Designing a Nanobody Against a Bacterial CoA-Binding Domain-Containing Protein

Target, a bacterial CoA-binding domain-containing protein, possibly just one domain of it: MAKIDTLVQDFLAQEKIAVVGVSDNRETGCNLAYRKFKESGYAISAVNPRLTSFEGDPCYPDLKSVPEKPDAVFILTNPKISEEIVQQCVDLGIQRVWMHCLMGTKPGLAASMTSVSPEAVRMCRENGIEVIPGTCPNQFLKPDFGHTLMRGMFRTFGFLKVN

Starting binder, a 123-residue nanobody (VHH): QVQLVETGGGLVQAGGSLRLSCAASGSTFSYLRVGWFRQAPGKEREFVATINLFSGRTYYADSVKGRFTISRDNGKNMVYLQMHSLKPEDTAIYYCAAGFGRLVSSKPPYYYWGQGTQVTVSS

In silico complex, binder last:
């Protein structure tokens, strides 16, 4: 089994997930991921310092404000914010982080195209945090036909490789 | 797409035992939990037991705790429900279900379900 598959399976085996980067002023990939996790039966918590609610649920300003410590954190923000969120994960002892990238796990993408920061990945690994450095939950969590095909193509061309 | 097939149901005397099996097929990312629910005539479907396929962690309804054991064989994509000390009150159609998160609610929004297998416990 590929390393990405093992990391994704461990993340998806958890119960409490915090979703960082939801937005109430536009439809974002983070909002879609939030709904996908919620519809899949996870105990999810929305995190955005600018919001107090999201789609009828409480929204928390940071990870420490979430009433029950998350088992895992999904991040869809700019890479600099990902570094700040990972520091919070280190401080709270959170062991699982997924940083989103629509284009898979390949390095060197522009900051506007990814949540992955090489520094945030390094911080995770140095602190014993299992990190998924890219890709999208929609390729794994009850994928539709299009996402199933996209995952197959990404595997074939090395876009899901994890070093 | 996930397909679940239950086997092992049947007629058994009170105090007897049965082992139910759930054969699961589909993508390795379509579910990470498997559970058993049951529905007696005139009642709502109720939770029986669940297992996390990754961690092996189990959870049981109070009514079956100590009598039923859920287990997995990941190599064969099989989940089992070993039932002991069966009572007439255990008579129901038993359903295998698969999903994510917390597979303990009888009203999950997006779980996959098998067709069910009848268990009848006679006195």
């Amino acid at each position: 089994m590929a390393k990405i598959d093992t990391l994704v399976q461990d993340f998806l085996a958890q119960e409490k997930i915090a979703v960082v980067g939801v937005s109430d002023n536009r439809e974002t990939g983070c909002n879609l991921a939030y709904r996908k996790f919620k519809e899949s039966g996870y105990a999810i918590s929305a995190v955005n310092p600018r919001l107090t609610s999201f789609e009828g649920d409480p929204c928390y300003p940071d990870l420490k404000s979430v009433p029950e410590k998350p088992d895992a954190v999904f991040i869809l923000t700019n890479p600099k914010i990902s570094e700040e969120i990972v520091q919070q994960c280190v401080d709270l002892g959170i062991q699982r982080v997924w940083m989103h990238c629509l284009m898979g796990t390949k390095p060197g993408l522009a900051a506007s195209m990814t949540s992955v920061s090489p520094e945030a990945v390094r911080m995770c690994r140095e602190n014993g945090i299992e990190v998924i450095p890219g890709t999208c939950p929609n390729q794994f969590l009850k994928p539709d036909f299009g996402h199933t095909l996209m995952r197959g193509m990404f595997r074939t061309f090395g876009f899901l490789k994890v070093n | 797409q996930v397909q679940l097939v239950e086997t092992g149901g049947g007629l058994v005397q009170a105090g007897g035992s049965l082992r139910l099996s759930c054969a699961a097929s589909g993508s390795t990312f379509s579910y990470l939990r498997v559970g058993w629910f049951r529905q007696a005539p005139g009642k709502e479907r109720e939770f029986v037991a669940t297992i996390n396929l990754f961690s092996g962690r189990t959870y049981y309804a109070d009514s079956v705790k100590g009598r039923f054991t859920i287990s997995r064989d990941n190599g064969k994509n099989m989940v089992y429900l070993q039932m002991h000390s069966l009572k007439p009150e255990d008579t129901a159609i038993y359903y295998c279900a698969a999903g994510f998160g917390r597979l303990v609610s009888s009203k999950p929004p997006y779980y996959y379900w098998g067709q069910g297998t009848q268990v009848t416990v006679s006195s």

The site on the target includes a helical stretch from Asp5 to Ala13 with Glu15 just beyond, the segment from Glu39 to Tyr42, and Phe140, Leu141, Lys142 and Arg151. Numbering runs sequentially along each chain, without an antibody scheme. Edited residues always belong to the binder, and the starting design is the first lead. All structures are modeled, and every verdict on binding is a prediction drawn from them rather than a measurement.

1. For Phe29Leu with Ser30Asp in CDR1, the takeaway is that predicted binding improves. Phe29 lies against the target's Asp5, Val8, Gln9 and Phe140, whereas the smaller Leu29 keeps only Asp5. Neither Ser30 nor Asp30 holds a steady contact, so the contacts do not explain the gain. Both edits carry forward.

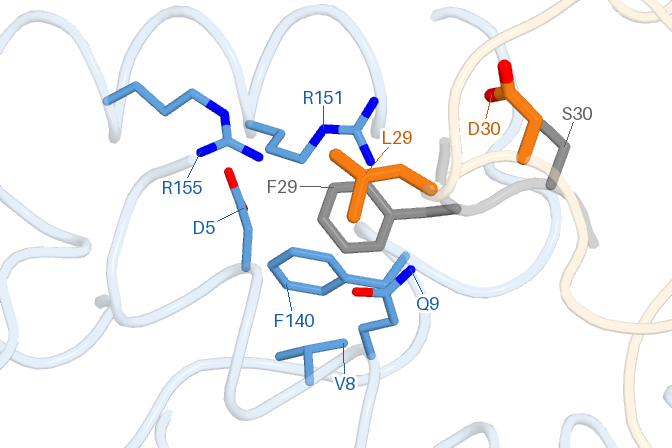
Phe29Leu and Ser30Asp near target Asp5, Gln9 and Phe140, with old side chains gray, new ones orange and target residues blue. Dashes in these pictures mark polar contacts in a single prediction; the text counts only contacts that most of the models share.

2. With Arg33Ile in CDR1 and Phe100Val, Arg102Pro and Tyr111Asp in CDR3, predicted affinity classes as improved. Ile33 gives up the arginine's hydrogen bonds to the target backbone at Ala13 and Gln14. Val100 keeps target Leu12 and Leu141, loses Tyr42, and adds a backbone hydrogen bond to Lys142. Pro102 trades a salt bridge to target Glu15 and a backbone bond to Gly41 for packing against Glu15, Gly41 and Tyr42. Asp111 pairs with the target's positive Lys142, which the tyrosine only grazes.

The pose also shifts. Binder Leu29 reaches Arg151, and Ser105 and Pro109 gain hydrogen bonds, while Thr28 and Asn52 lose theirs and Phe54 leaves Ala13. No edit can take sole credit, and all four are kept.

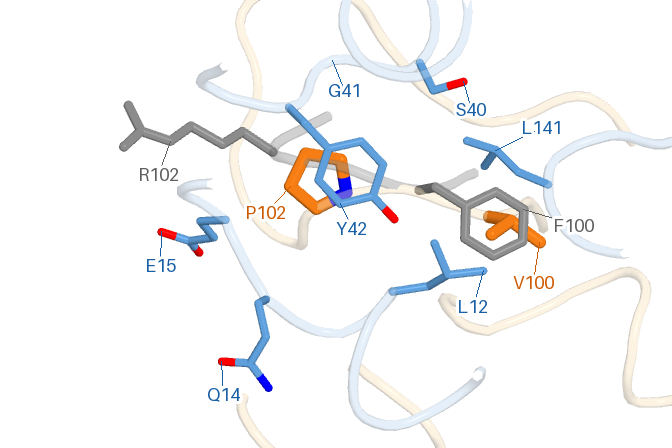
Phe100Val and Arg102Pro beside target Leu12, Glu15, Tyr42 and Leu141.

3. The predicted outcome of Leu32Ile with Gly101Asp is a large loss, with no reliable pose. In the current lead, Leu32 rests on the target's Gln9 and Leu12, and Gly101 skims Leu12, Ser40 and Tyr42. Either the earlier branching of isoleucine or a charge replacing glycine could spoil this fit.

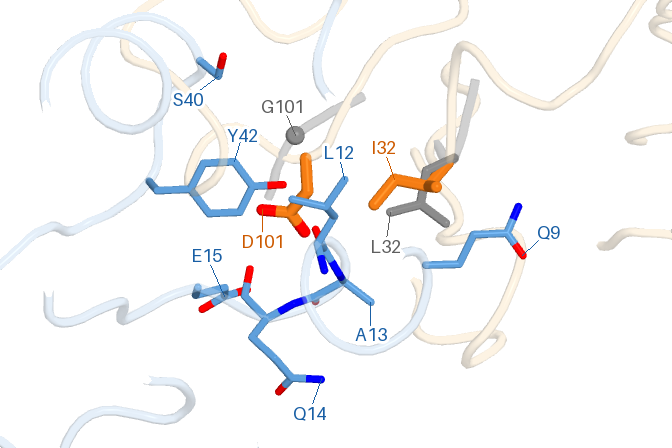
Leu32Ile and Gly101Asp laid onto the earlier pose, near target Gln9, Leu12 and Tyr42.

4. Against the current lead, Leu29Phe, Asp30Ser, Pro102Arg and Lys107Glu together are computed to be far worse. The candidate has no dependable pose. It removes Leu29's packing on target Asp5 and Arg151, a salt bridge that Asp30 now makes to Arg151, and Pro102's packing. Glu107 also puts an acid near target Glu39. Three edits restore starting residues, which may no longer suit the shifted pose.

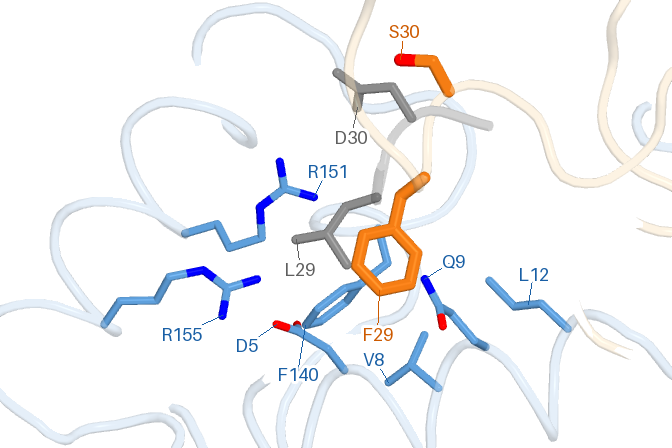
Leu29Phe and Asp30Ser near target Asp5 and Arg151.

5. With Ser55Asn and Pro109Leu, the modeled grip on the target tightens. Leu109 retains the backbone hydrogen bond to target Lys142 and adds packing on Ser40, plausibly because leucine reaches farther than proline. Asn55 merely brushes target Ala13, and binder Ser105 loses its bond to the Gly41 backbone. Both edits join the current lead.

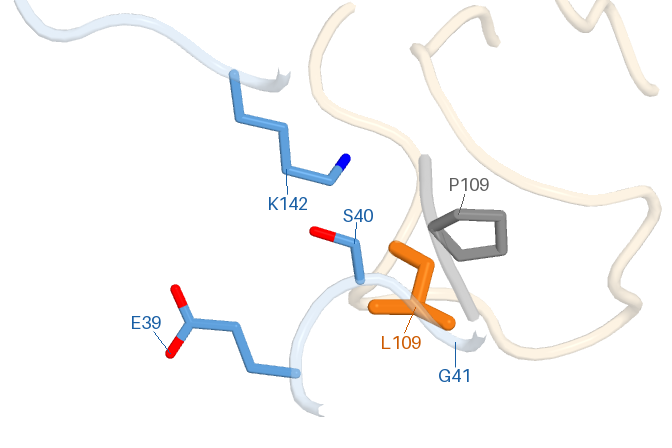
Pro109Leu beside target Ser40 and Lys142.

6. The expected affinity of the Asp30Glu, Arg57Asn candidate comes out behind the current lead. Glu30 preserves the salt bridge to target Arg151, and Asn57 loses only a faint touch on Ala13. These small changes do not account for the decline, and neither edit is kept.

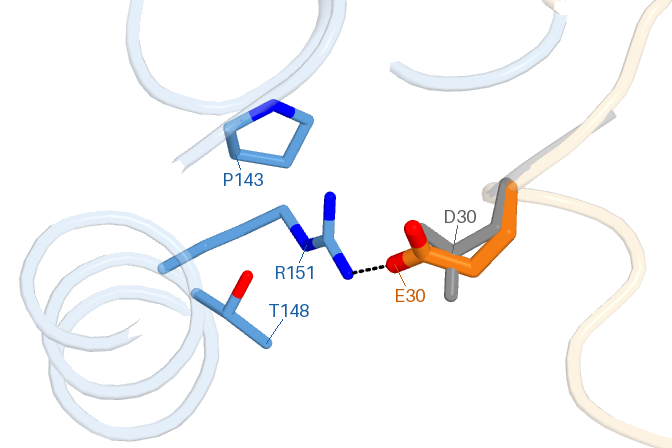
Asp30Glu near target Thr148 and Arg151.

7. For Leu29Glu, Leu32Arg, Val104Tyr and Asp111Leu, the takeaway is that predicted binding deteriorates sharply. No trustworthy pose emerges. Two packing leucines become charged, one of them an acid beside target Asp5, and Leu111 cannot form the salt bridge to Lys142. Tyr104 adds bulk near target Gly41. Any of these could contribute.

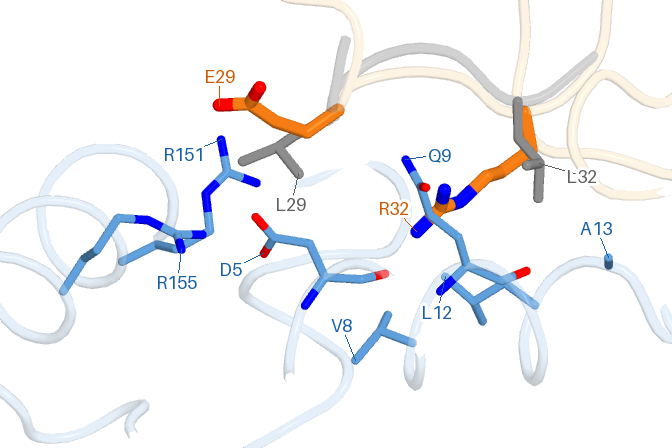
Leu32Arg and Leu29Glu laid onto the earlier pose, near target Asp5, Gln9 and Leu12.

8. With Leu32Asn, Arg57Tyr, Val104Ala and Leu109Thr, predicted affinity is severely compromised, and the placement is uncertain. In the current lead, Leu32 covers target Gln9, Leu12 and Ala13, and Leu109 covers Ser40, while Arg57 and Val104 are peripheral. Replacing both leucines with polar residues is a plausible cause.

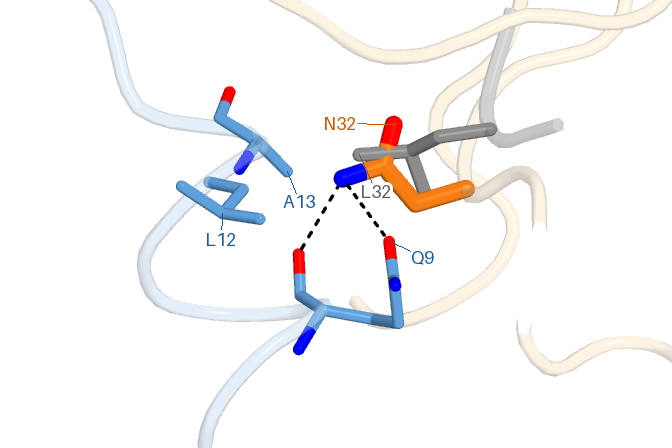
Leu32Asn beside target Gln9, Leu12 and Ala13.

9. The computed outcome of Asn52Asp, Phe54Val, Arg57Lys and Val100Met is a heavy loss, without a credible pose. Phe54's ring spreads over target Thr6, Gln9 and Asp10, a span valine is unlikely to cover. Methionine may be an awkward fit where Val100 meets Leu141. Asn52 and Arg57 only graze target Ala13, though the four effects cannot be separated.

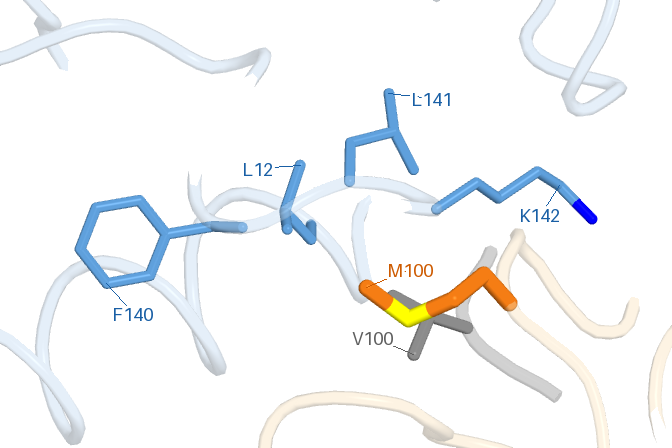
Val100Met near target Leu141 and Lys142.

10. Relative to the current lead, Thr28Ser, Leu29Phe, Arg57Tyr and Leu109Ser together are predicted to be much worse. Phe29 keeps target Arg151 but loses Asp5. Ser109 still bonds to Lys142, but swaps packing on Ser40 for a hydrogen bond to its backbone. Positions 28 and 57 lose their light touches, and binder Leu32 leaves Ala13. The added hydrogen bond apparently does not repay the lost packing.

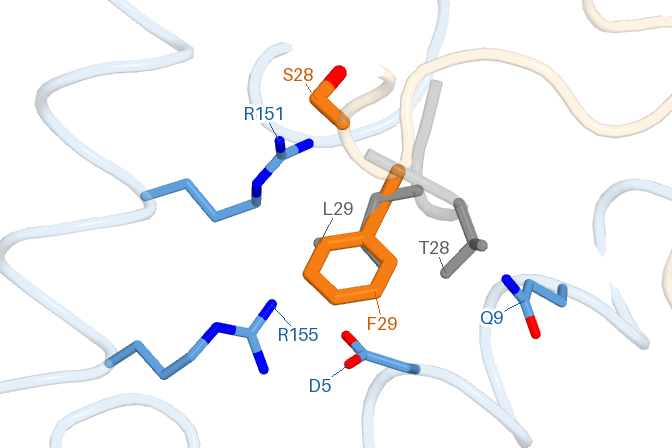
Leu29Phe and Thr28Ser near target Asp5, Gln9 and Arg151.

11. With Phe54Leu and Pro102Thr, the modeled grip loosens drastically, and no convincing pose remains. Both edits remove rings, the flat aromatic one on target Thr6, Gln9 and Asp10 and the rigid proline one on Glu15, Gly41 and Tyr42. Lost surface, a more flexible CDR3, or both may be responsible.

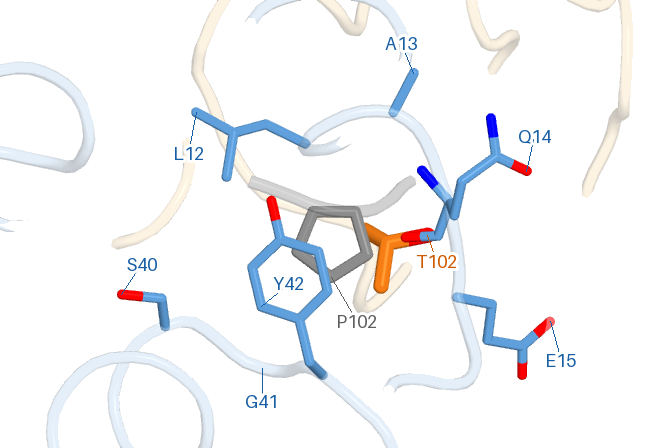
Pro102Thr beside target Glu15, Gly41 and Tyr42.

12. The predicted affinity of the Leu32Phe candidate comes out far behind the current lead. Phe32 still meets target Gln9 and Leu12, though no longer Ala13. That modest change hardly explains so large a drop, but this lone edit suggests that being hydrophobic is not enough here and that shape matters too.

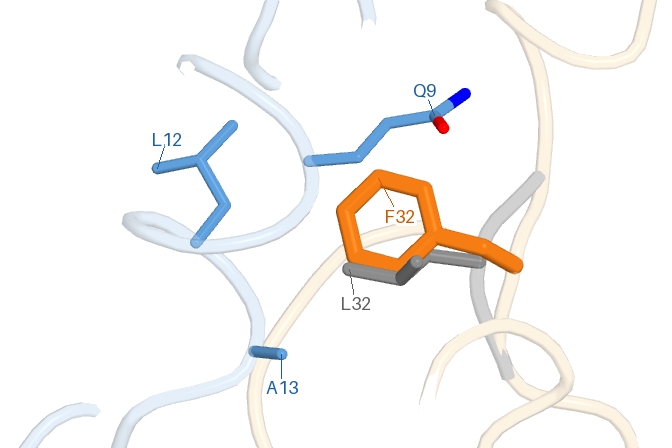
Leu32Phe against target Gln9, Leu12 and Ala13.

13. For Leu53Thr in CDR2, the takeaway is that predicted binding improves. Neither residue steadily contacts the target, so the effect is presumably indirect, perhaps through how the loops settle. Binder Leu29 gains packing on target Gln9 and Phe140, while Asp30 loses its salt bridge to Arg151, which thus appears dispensable. The edit carries forward.

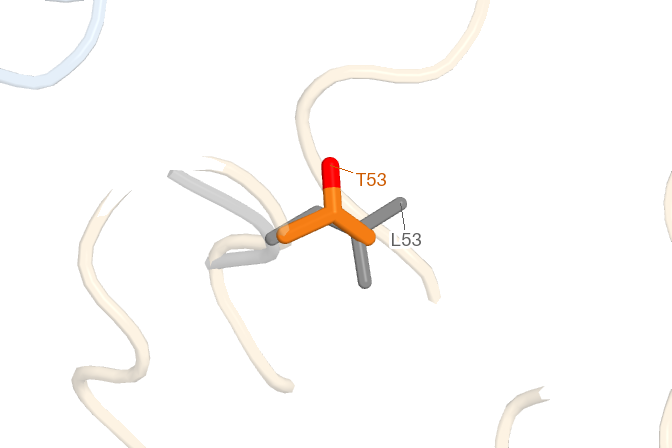
Leu53Thr, with no target residue close enough to draw.

14. With Gly101Asp, predicted affinity is heavily compromised, and the pose cannot be established. Gly101 lies lightly against target Leu12, Ser40 and Tyr42, where there may be no room for a charged side chain. The loop may also need glycine's backbone freedom. This edit could by itself account for candidate 3, leaving the effect of Leu32Ile unresolved.

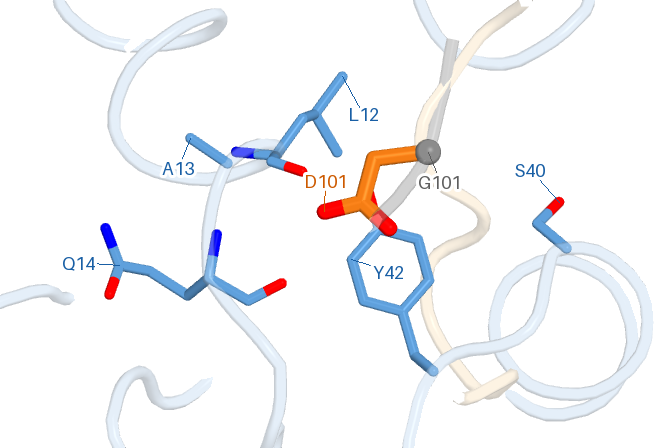
Gly101Asp laid onto the earlier pose, near target Leu12, Ser40 and Tyr42.

15. The expected outcome of Leu29Gly with Phe54Met is a large loss. Leu29 nestles among target Asp5, Gln9, Phe140 and Arg151, whereas glycine only brushes Gln9. Met54 keeps Gln9 and gains Ala13 but gives up Thr6 and Asp10. Thinner packing along this helix is the likely cost, and the current lead stands.

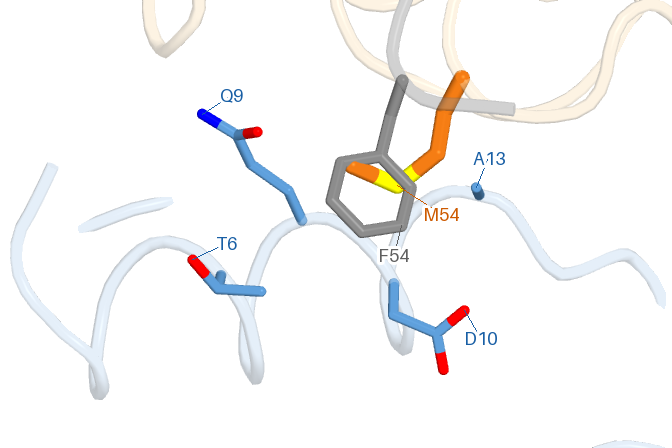
Phe54Met beside target Thr6, Gln9, Asp10 and Ala13.

The best design overall is candidate 13, which carries Phe29Leu, Ser30Asp, Arg33Ile, Leu53Thr, Ser55Asn, Phe100Val, Arg102Pro, Pro109Leu and Tyr111Asp. It is predicted to bind far better than the start, with a confidently modeled interface.

Final binder: QVQLVETGGGLVQAGGSLRLSCAASGSTLDYLIVGWFRQAPGKEREFVATINTFNGRTYYADSVKGRFTISRDNGKNMVYLQMHSLKPEDTAIYYCAAGVGPLVSSKPLYDYWGQGTQVTVSS

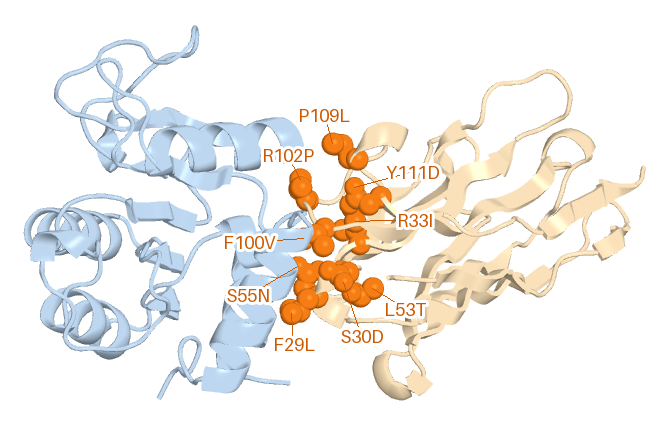
The final complex, with the target pale blue, the binder pale orange and side chains that differ from the start as orange spheres.

Along the target's first helix, the predictions favor well-fitted nonpolar side chains: binder Leu29 against Asp5, Gln9, Phe140 and Arg151, Leu32 against Gln9 and Leu12, and aromatic Phe54 across Thr6, Gln9 and Asp10. Binder Thr28 adds a backbone hydrogen bond to Gln9, and the small, polar Thr53 seems to help from outside the interface.

In CDR3, they favor compact Val100 on target Leu141, glycine at 101, rigid Pro102 on Glu15, Gly41 and Tyr42, and Leu109 on Ser40. Target Lys142 is the polar anchor, with hydrogen bonds from the backbones of binder Val100 and Leu109 and a salt bridge from Asp111.

The clearest things to avoid, each tested alone, are phenylalanine at binder position 32 and aspartate at 101. With less certainty, since these edits come in groups, the predictions also disfavor polar or charged replacements for the packing leucines, any swap of Leu29, and loss of the rings at 54 and 102.